Biochemist: The target is a cyanobacterial peptide ABC transporter substrate-binding protein, possibly just one domain: MAKDCLIEPLNDTQPDSDPTDDRENREPVRIMVVGSRQGITTVVNWLVRLGFAQMADWSDLQRAPNTGQWMRVLTKWLHKN

The starting antibody Fv, numbered sequentially along each chain, is: VH: DVQLQESGPSLVKPSQTLSLTCSVTGDSVTSGLLSWIRKFPGNRLEYMGYVDGDGLTAYNPSLKSRISITRDTSKNQYYLDLNSVTTEDTATYYCANMEEFYWGQGTLVTVSA VL: DIVLTQSPATLSVTPGNSVSLSCRASQSVNKNLHWYQQKSHESPRLLIKYATTLASGIPSRFSGSGSGTDFTLSINSVETEDFGMYFCQQDYTEKFTFGGGTKLEIK

Here is the predicted structure of the unmutated complex.
Amino acid sequence: MAKDCLIEPLNDTQPDSDPTDDRENREPVRIMVVGSRQGITTVVNWLVRLGFAQMADWSDLQRAPNTGQWMRVLTKWLHKN
Amino acid sequence: DVQLQESGPSLVKPSQTLSLTCSVTGDSVTSGLLSWIRKFPGNRLEYMGYVDGDGLTAYNPSLKSRISITRDTSKNQYYLDLNSVTTEDTATYYCANMEEFYWGQGTLVTVSA
Amino acid sequence: DIVLTQSPATLSVTPGNSVSLSCRASQSVNKNLHWYQQKSHESPRLLIKYATTLASGIPSRFSGSGSGTDFTLSINSVETEDFGMYFCQQDYTEKFTFGGGTKLEIK
């Protein structure tokens, strides 16, 4: 998950979008695994073993919306076409 | 009625491991967030971490390299081990179930040469 | 980590008056915010769970409000047994945190 603030260039109107600019060429997709703590751990471990993500890429356990369940969140930064 | 009781040494020397036991009576330690919390001189509370009924743990990042929380379901107990203590670890230590909101009475541990 | 900031650090009040204690979270914790009282030589005592729900056995002069980042504990007509420390605590993430506390003392 990106924690840093991005600073846009000042005073440069950017009339064209540069498709090779990494900041403009990527979009975040969030994947949420929602359930019990043990169920989430099982699914997350599976996805890590399959090489989909590393364990450190997942958020800590947190409450899901509408309390009563937990979730972990993974953000994948995907290249735009 | 559920009761939690801390036990262990009241005095530990620097560089040693602080080991405490939480004994639970009146119910089973099969669910909930079986936690350790400490209160420093000056009334600051610090959440140390938990183990749950399935053995999953989470630890305060400031303690991550020194802390271990484990359980023994057959004895209905769970444990705190805090390695390499210093005088800054002097505190009153509480065990608590932070999902059901039961607290132990607390035990003062002094770290002193 | 989610930082909980309590204010004021110390609140002096004459018994019979009402007070409000503030807890602000560094990010939203929804309603996963609890309030405790701790008197000298005692364990923390749960007052309010999930921001607004009065815990069993707690007098109705205590109430809680808020969600997200701003939370308030209110005590109507403070009694002499209410003096002591008050803490907020979040369990929104598995790495729970406590606020720094508000000391309620007699004026």

Structural biologist: Every structure and binding effect here is computed by a prediction model, not measured.

Biochemist: What comes of L to R at position 56 of VH? The leucine rests against target R37 and T41.

Structural biologist: A large predicted loss, with no reliable placement of the antibody. A positive charge beside target R37 is probably repelled.

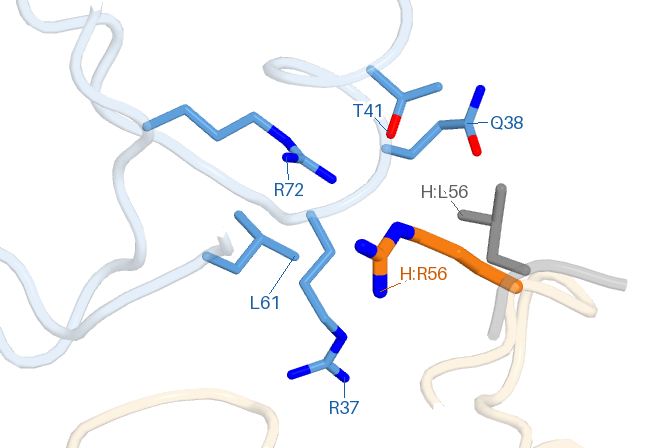
VH L to R at position 56, near target R37, Q38 and T41, with the old side chain gray, the new orange and target residues blue. Here and below, any dashes link polar atoms that lie close in one sampled model; the text follows the consensus of the predictions, so the two can differ.

Biochemist: And Y to F at position 50 of VH, where tyrosine grazes target R37 and L61?

Structural biologist: That variant is superior by the score and becomes the incumbent. The pose shifts and F50 lies against target R37, which gains a backbone hydrogen bond from VH T57 and a salt bridge from VL E94. Removing the hydroxyl may let the ring settle closer.

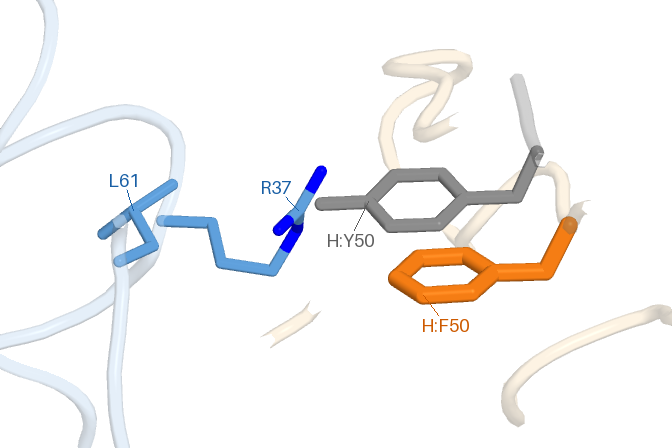
VH Y to F at position 50, with target R37 and L61.

Biochemist: Next come D to L at position 54 of VH and F to L at position 96 of VL. The aspartate contacts target Q38; the phenylalanine brushes target R63 and W70.

Structural biologist: The pair is a much poorer predicted binder. VH L54 hardly reaches Q38, VL L96 has no consistent contact, and the shifted pose loses the VH T57 hydrogen bond. Neither replacement can be blamed individually.

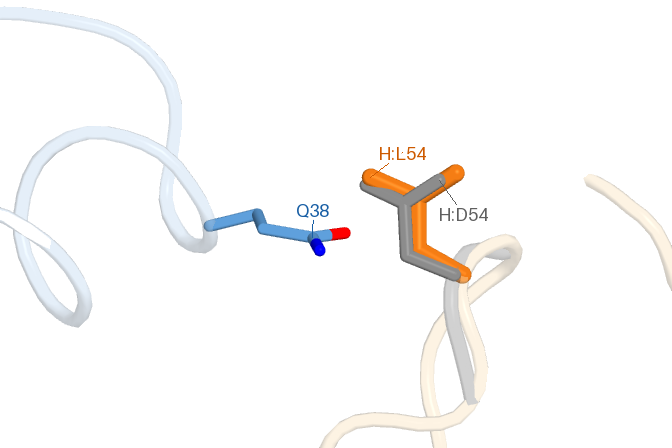
VH D to L at position 54, near target Q38, with the old binder overlaid on the new pose.

Biochemist: What about L to F at position 33 of VH with T to G at position 93 of VL? The leucine skims target R63 and W70, the threonine target L61, Q62 and W70.

Structural biologist: A predicted loss. VH F33 does meet R63 and W70, but the pose moves and VL E94 loses its backbone hydrogen bond to target L61. Glycine may loosen that loop, though the two effects are entangled.

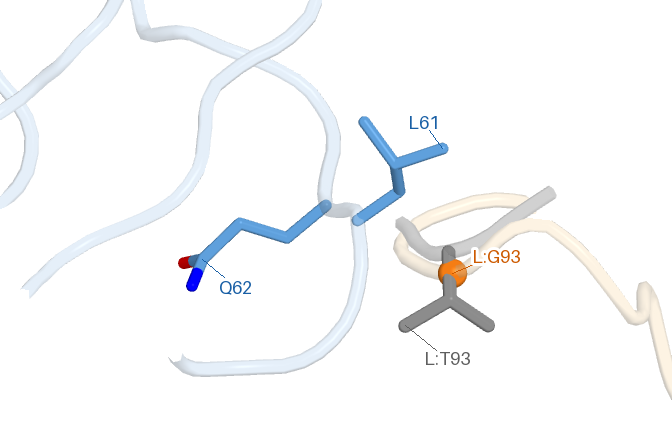
VL T to G at position 93, near target L61 and Q62, with the old binder overlaid on the new pose.

Biochemist: In the incumbent, VH L56 touches target R37 and Q38. How does L to K at position 56 fare?

Structural biologist: It is inferior by the score. Lysine makes a backbone hydrogen bond to R37, but the leucine's packing disappears, as does the salt bridge from VL K95 to target D60. As with arginine, positive charge seems unwelcome here.

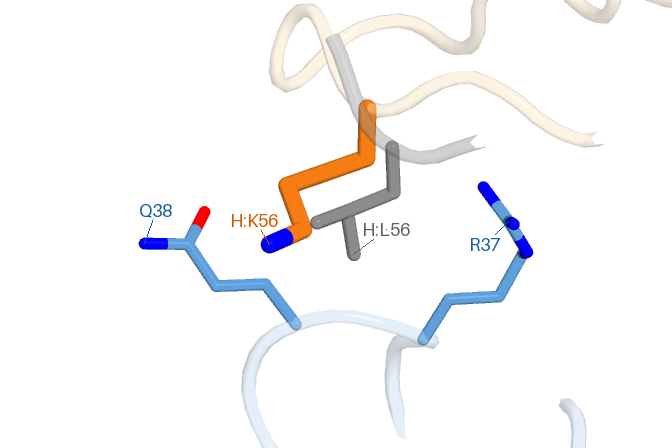
VH L to K at position 56, with target R37 and Q38.

Biochemist: Now VL takes Y to F at position 92 and K to P at position 95. The tyrosine hydrogen-bonds to target Q62, lies against Q62 and R63, and pairs with R63's backbone. The lysine bridges to target D60.

Structural biologist: This is a poorer predicted binder. F92 keeps the Q62 packing and backbone bond, but P95 makes no lasting contact, and neighboring E94 lets go of target L61. Proline may both cost the salt bridge and distort the loop, but it isn't tested alone.

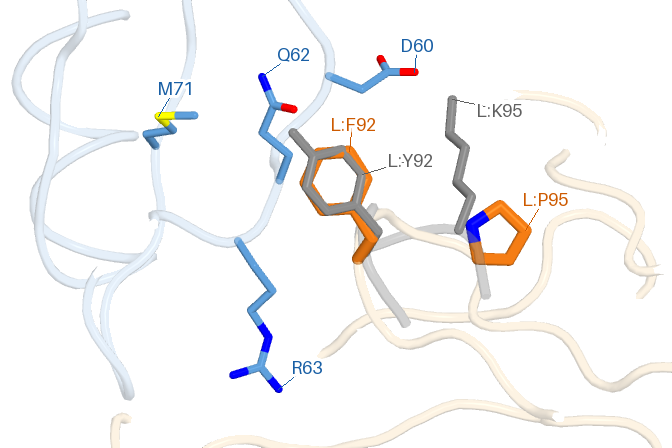
VL Y to F at position 92 and K to P at position 95, with target D60, Q62 and R63.

Biochemist: VH F50 leans on target R37. What does F to G at position 50 do?

Structural biologist: The variant is far inferior by the score, and its docking is uncertain. Removing the ring presumably leaves the arginine unsupported.

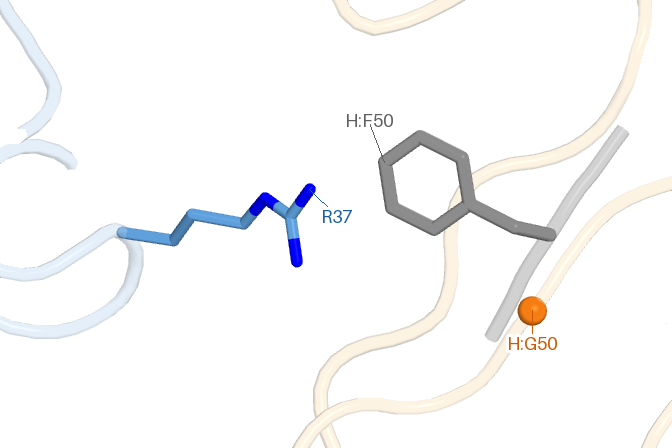
VH F to G at position 50, with target R37.

Biochemist: Consider E to Y at position 94 and K to N at position 95, both in VL. The glutamate bridges to target R37, pairs with L61's backbone and touches L61 and W70; the lysine bridges to target D60.

Structural biologist: The predicted loss is large, and no dependable pose emerges. Two charges that complement the target vanish together, which could explain it.

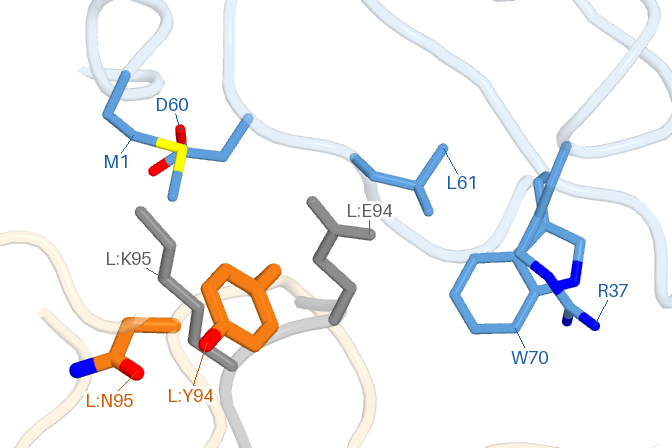
VL E to Y at position 94 and K to N at position 95, with target R37, D60, L61 and W70.

Biochemist: And D to W at position 91 with Y to T at position 92, also in VL? The aspartate holds target R63 by a salt bridge and a backbone hydrogen bond, while the tyrosine engages target Q62 and R63.

Structural biologist: A far poorer predicted binder, again without a trustworthy pose. R63 probably misses its acidic partner and the adjacent ring, though I can't apportion the effect.

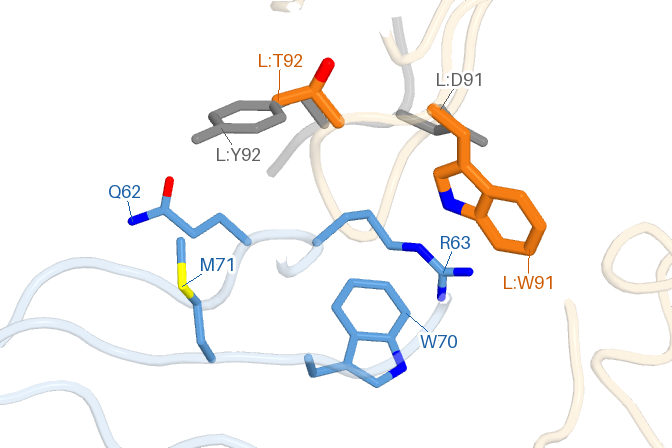
VL D to W at position 91 and Y to T at position 92, with target Q62, R63 and W70.

Biochemist: How about F to Q at position 50 of VH, replacing the ring against target R37?

Structural biologist: That brings a large predicted loss and leaves the binding mode unresolved. A flexible, polar side chain apparently cannot stand in for a flat, nonpolar face.

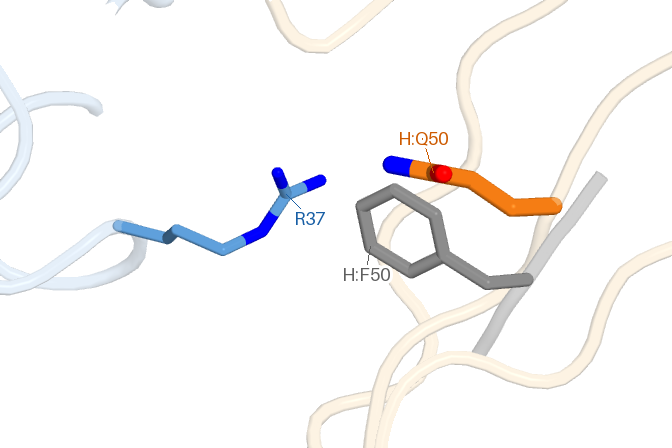
VH F to Q at position 50, with target R37.

Biochemist: VH T57 has a backbone hydrogen bond with target R37. What follows from T to V at position 57?

Structural biologist: It is about level by the score, so the incumbent stays. Valine keeps the bond, as one would expect of a similarly shaped residue when the main chain makes the contact.

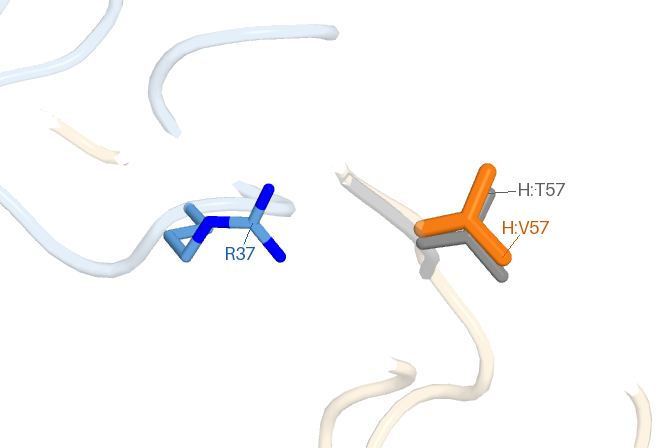
VH T to V at position 57, with target R37.

Biochemist: Then there is L to W at position 33 of VH with Y to F at position 92 of VL. The leucine only grazes target R63 and W70; the tyrosine contacts target Q62 and R63, hydrogen-bonding to both.

Structural biologist: A predicted gain, and both replacements enter the incumbent. VH W33 presses against R63 and W70, and in the shifted pose VL Y50 hydrogen-bonds to R63. VL F92 retains its Q62 packing and its backbone bond to R63. The broad indole plausibly fills space that leucine leaves open, but neither replacement alone is compared with the previous incumbent.

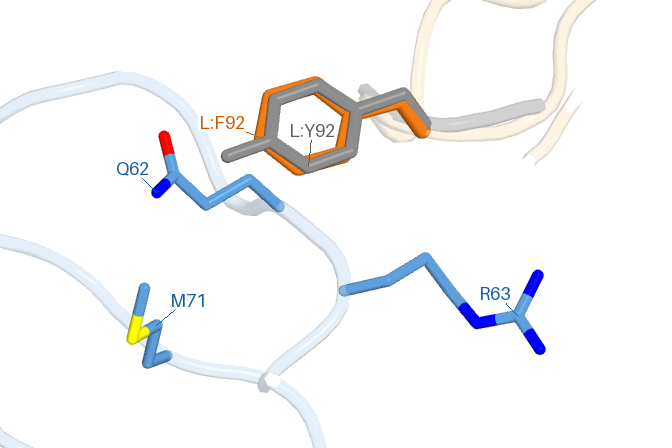
VL Y to F at position 92, with target Q62, R63 and M71.

Biochemist: With VH W33 against target R63 and W70, what does W to Y at position 33 give?

Structural biologist: A poorer predicted binder. Tyrosine touches and hydrogen-bonds to W70 but gives up R63, which also loses its bond to VL Y50. Tryptophan's larger ring seems better at spanning both target residues.

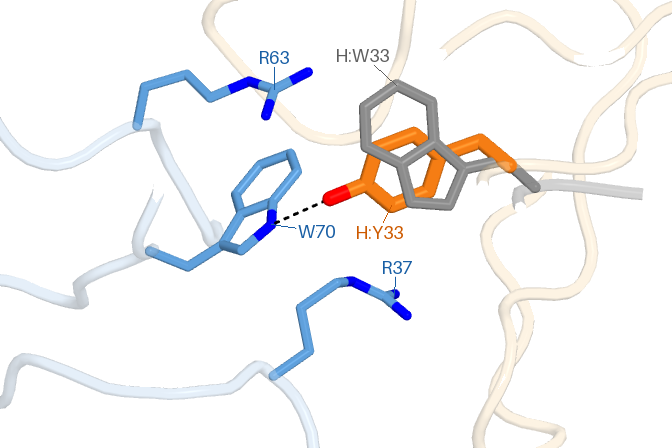
VH W to Y at position 33, with target R37, R63 and W70.

Biochemist: And D to G at position 54 of VH, where aspartate touches target Q38?

Structural biologist: Predicted binding is essentially unchanged, and the incumbent keeps aspartate. Glycine makes no persistent contact, so the one with Q38 appears dispensable. The earlier paired loss may therefore stem from leucine at this position or from the VL replacement.

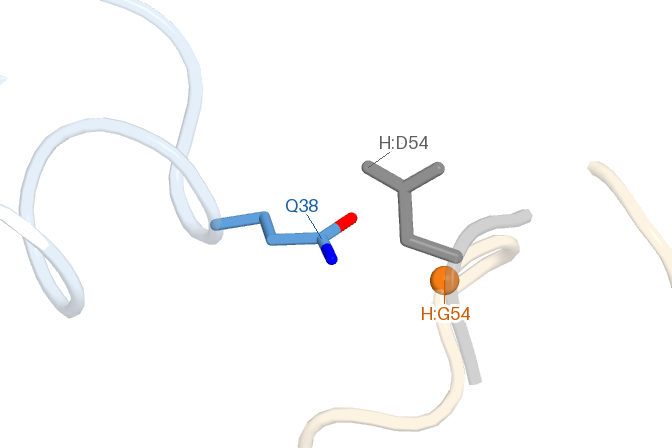
VH D to G at position 54, with target Q38.

Biochemist: What happens with F to Y at position 50 of VH, where the phenyl ring still meets target R37?

Structural biologist: It is far inferior by the score. Tyrosine touches and hydrogen-bonds to R37, yet the pose shifts, and target R63 loses both VH W33 and VL Y50. The hydroxyl seems to impose an arrangement that costs more than its bond returns.

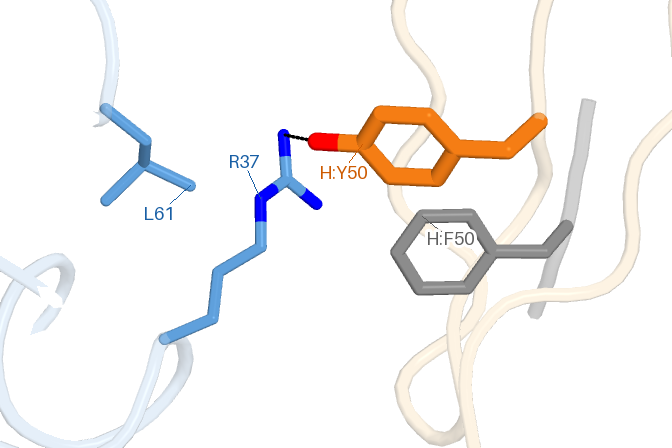
VH F to Y at position 50, with target R37 and L61.

Biochemist: And F to E at position 50 of VH, at that same contact with target R37?

Structural biologist: A large predicted loss. Glutamate forms a salt bridge with R37, but VH D52 loses its own, and VH W33 leaves target R63 and W70 as the pose moves. The acid seems merely to displace an existing partner while sacrificing the ring.

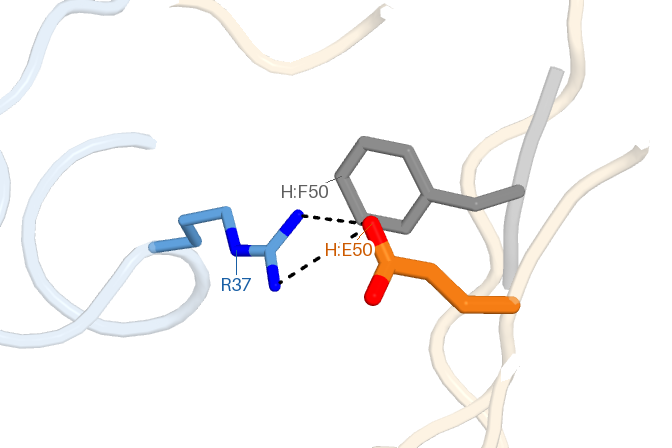
VH F to E at position 50, with target R37.

Biochemist: Which design comes out best overall?

Structural biologist: The incumbent with VH W33, VH F50 and VL F92. It is a far better predicted binder than the start, although confidence in its interface is only moderate.

Its sequence is: VH: DVQLQESGPSLVKPSQTLSLTCSVTGDSVTSGWLSWIRKFPGNRLEYMGFVDGDGLTAYNPSLKSRISITRDTSKNQYYLDLNSVTTEDTATYYCANMEEFYWGQGTLVTVSA VL: DIVLTQSPATLSVTPGNSVSLSCRASQSVNKNLHWYQQKSHESPRLLIKYATTLASGIPSRFSGSGSGTDFTLSINSVETEDFGMYFCQQDFTEKFTFGGGTKLEIK

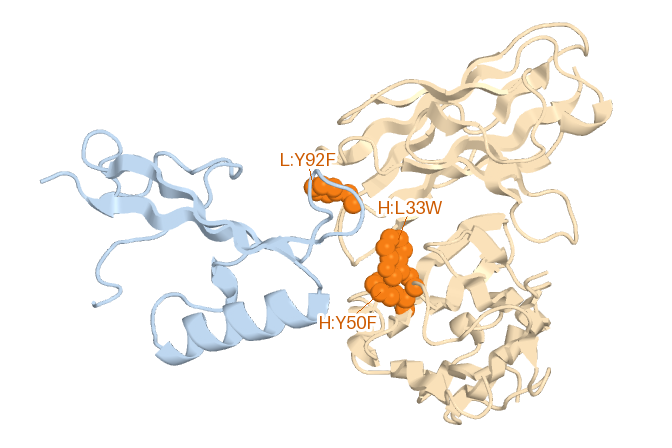
The whole final complex, with the target pale blue, the binder pale orange and side chains that differ from the start as orange spheres.

Biochemist: So what does this target want from a binder?

Structural biologist: The predictions favor surrounding two target arginines with aromatic rings and acids. Helical R37 takes phenylalanine at VH position 50, leucine at VH position 56, and salt bridges from VH D52 and VL E94. R63, in a loop, takes the acid of VL D91, a hydrogen bond from VL Y50, and tryptophan at VH position 33, which also reaches target W70. VL F92 and E94 pair with that loop's backbone, and VL K95 matches the charge of target D60, although these VL positions change only in pairs.

VH position 54 tolerates glycine and VH position 57 valine. The predictions argue against positive charge at VH position 56, tyrosine for VH W33, stripping the charges from the third VL binding loop, and glycine or polar groups at VH position 50, even ones that add a hydrogen bond or salt bridge.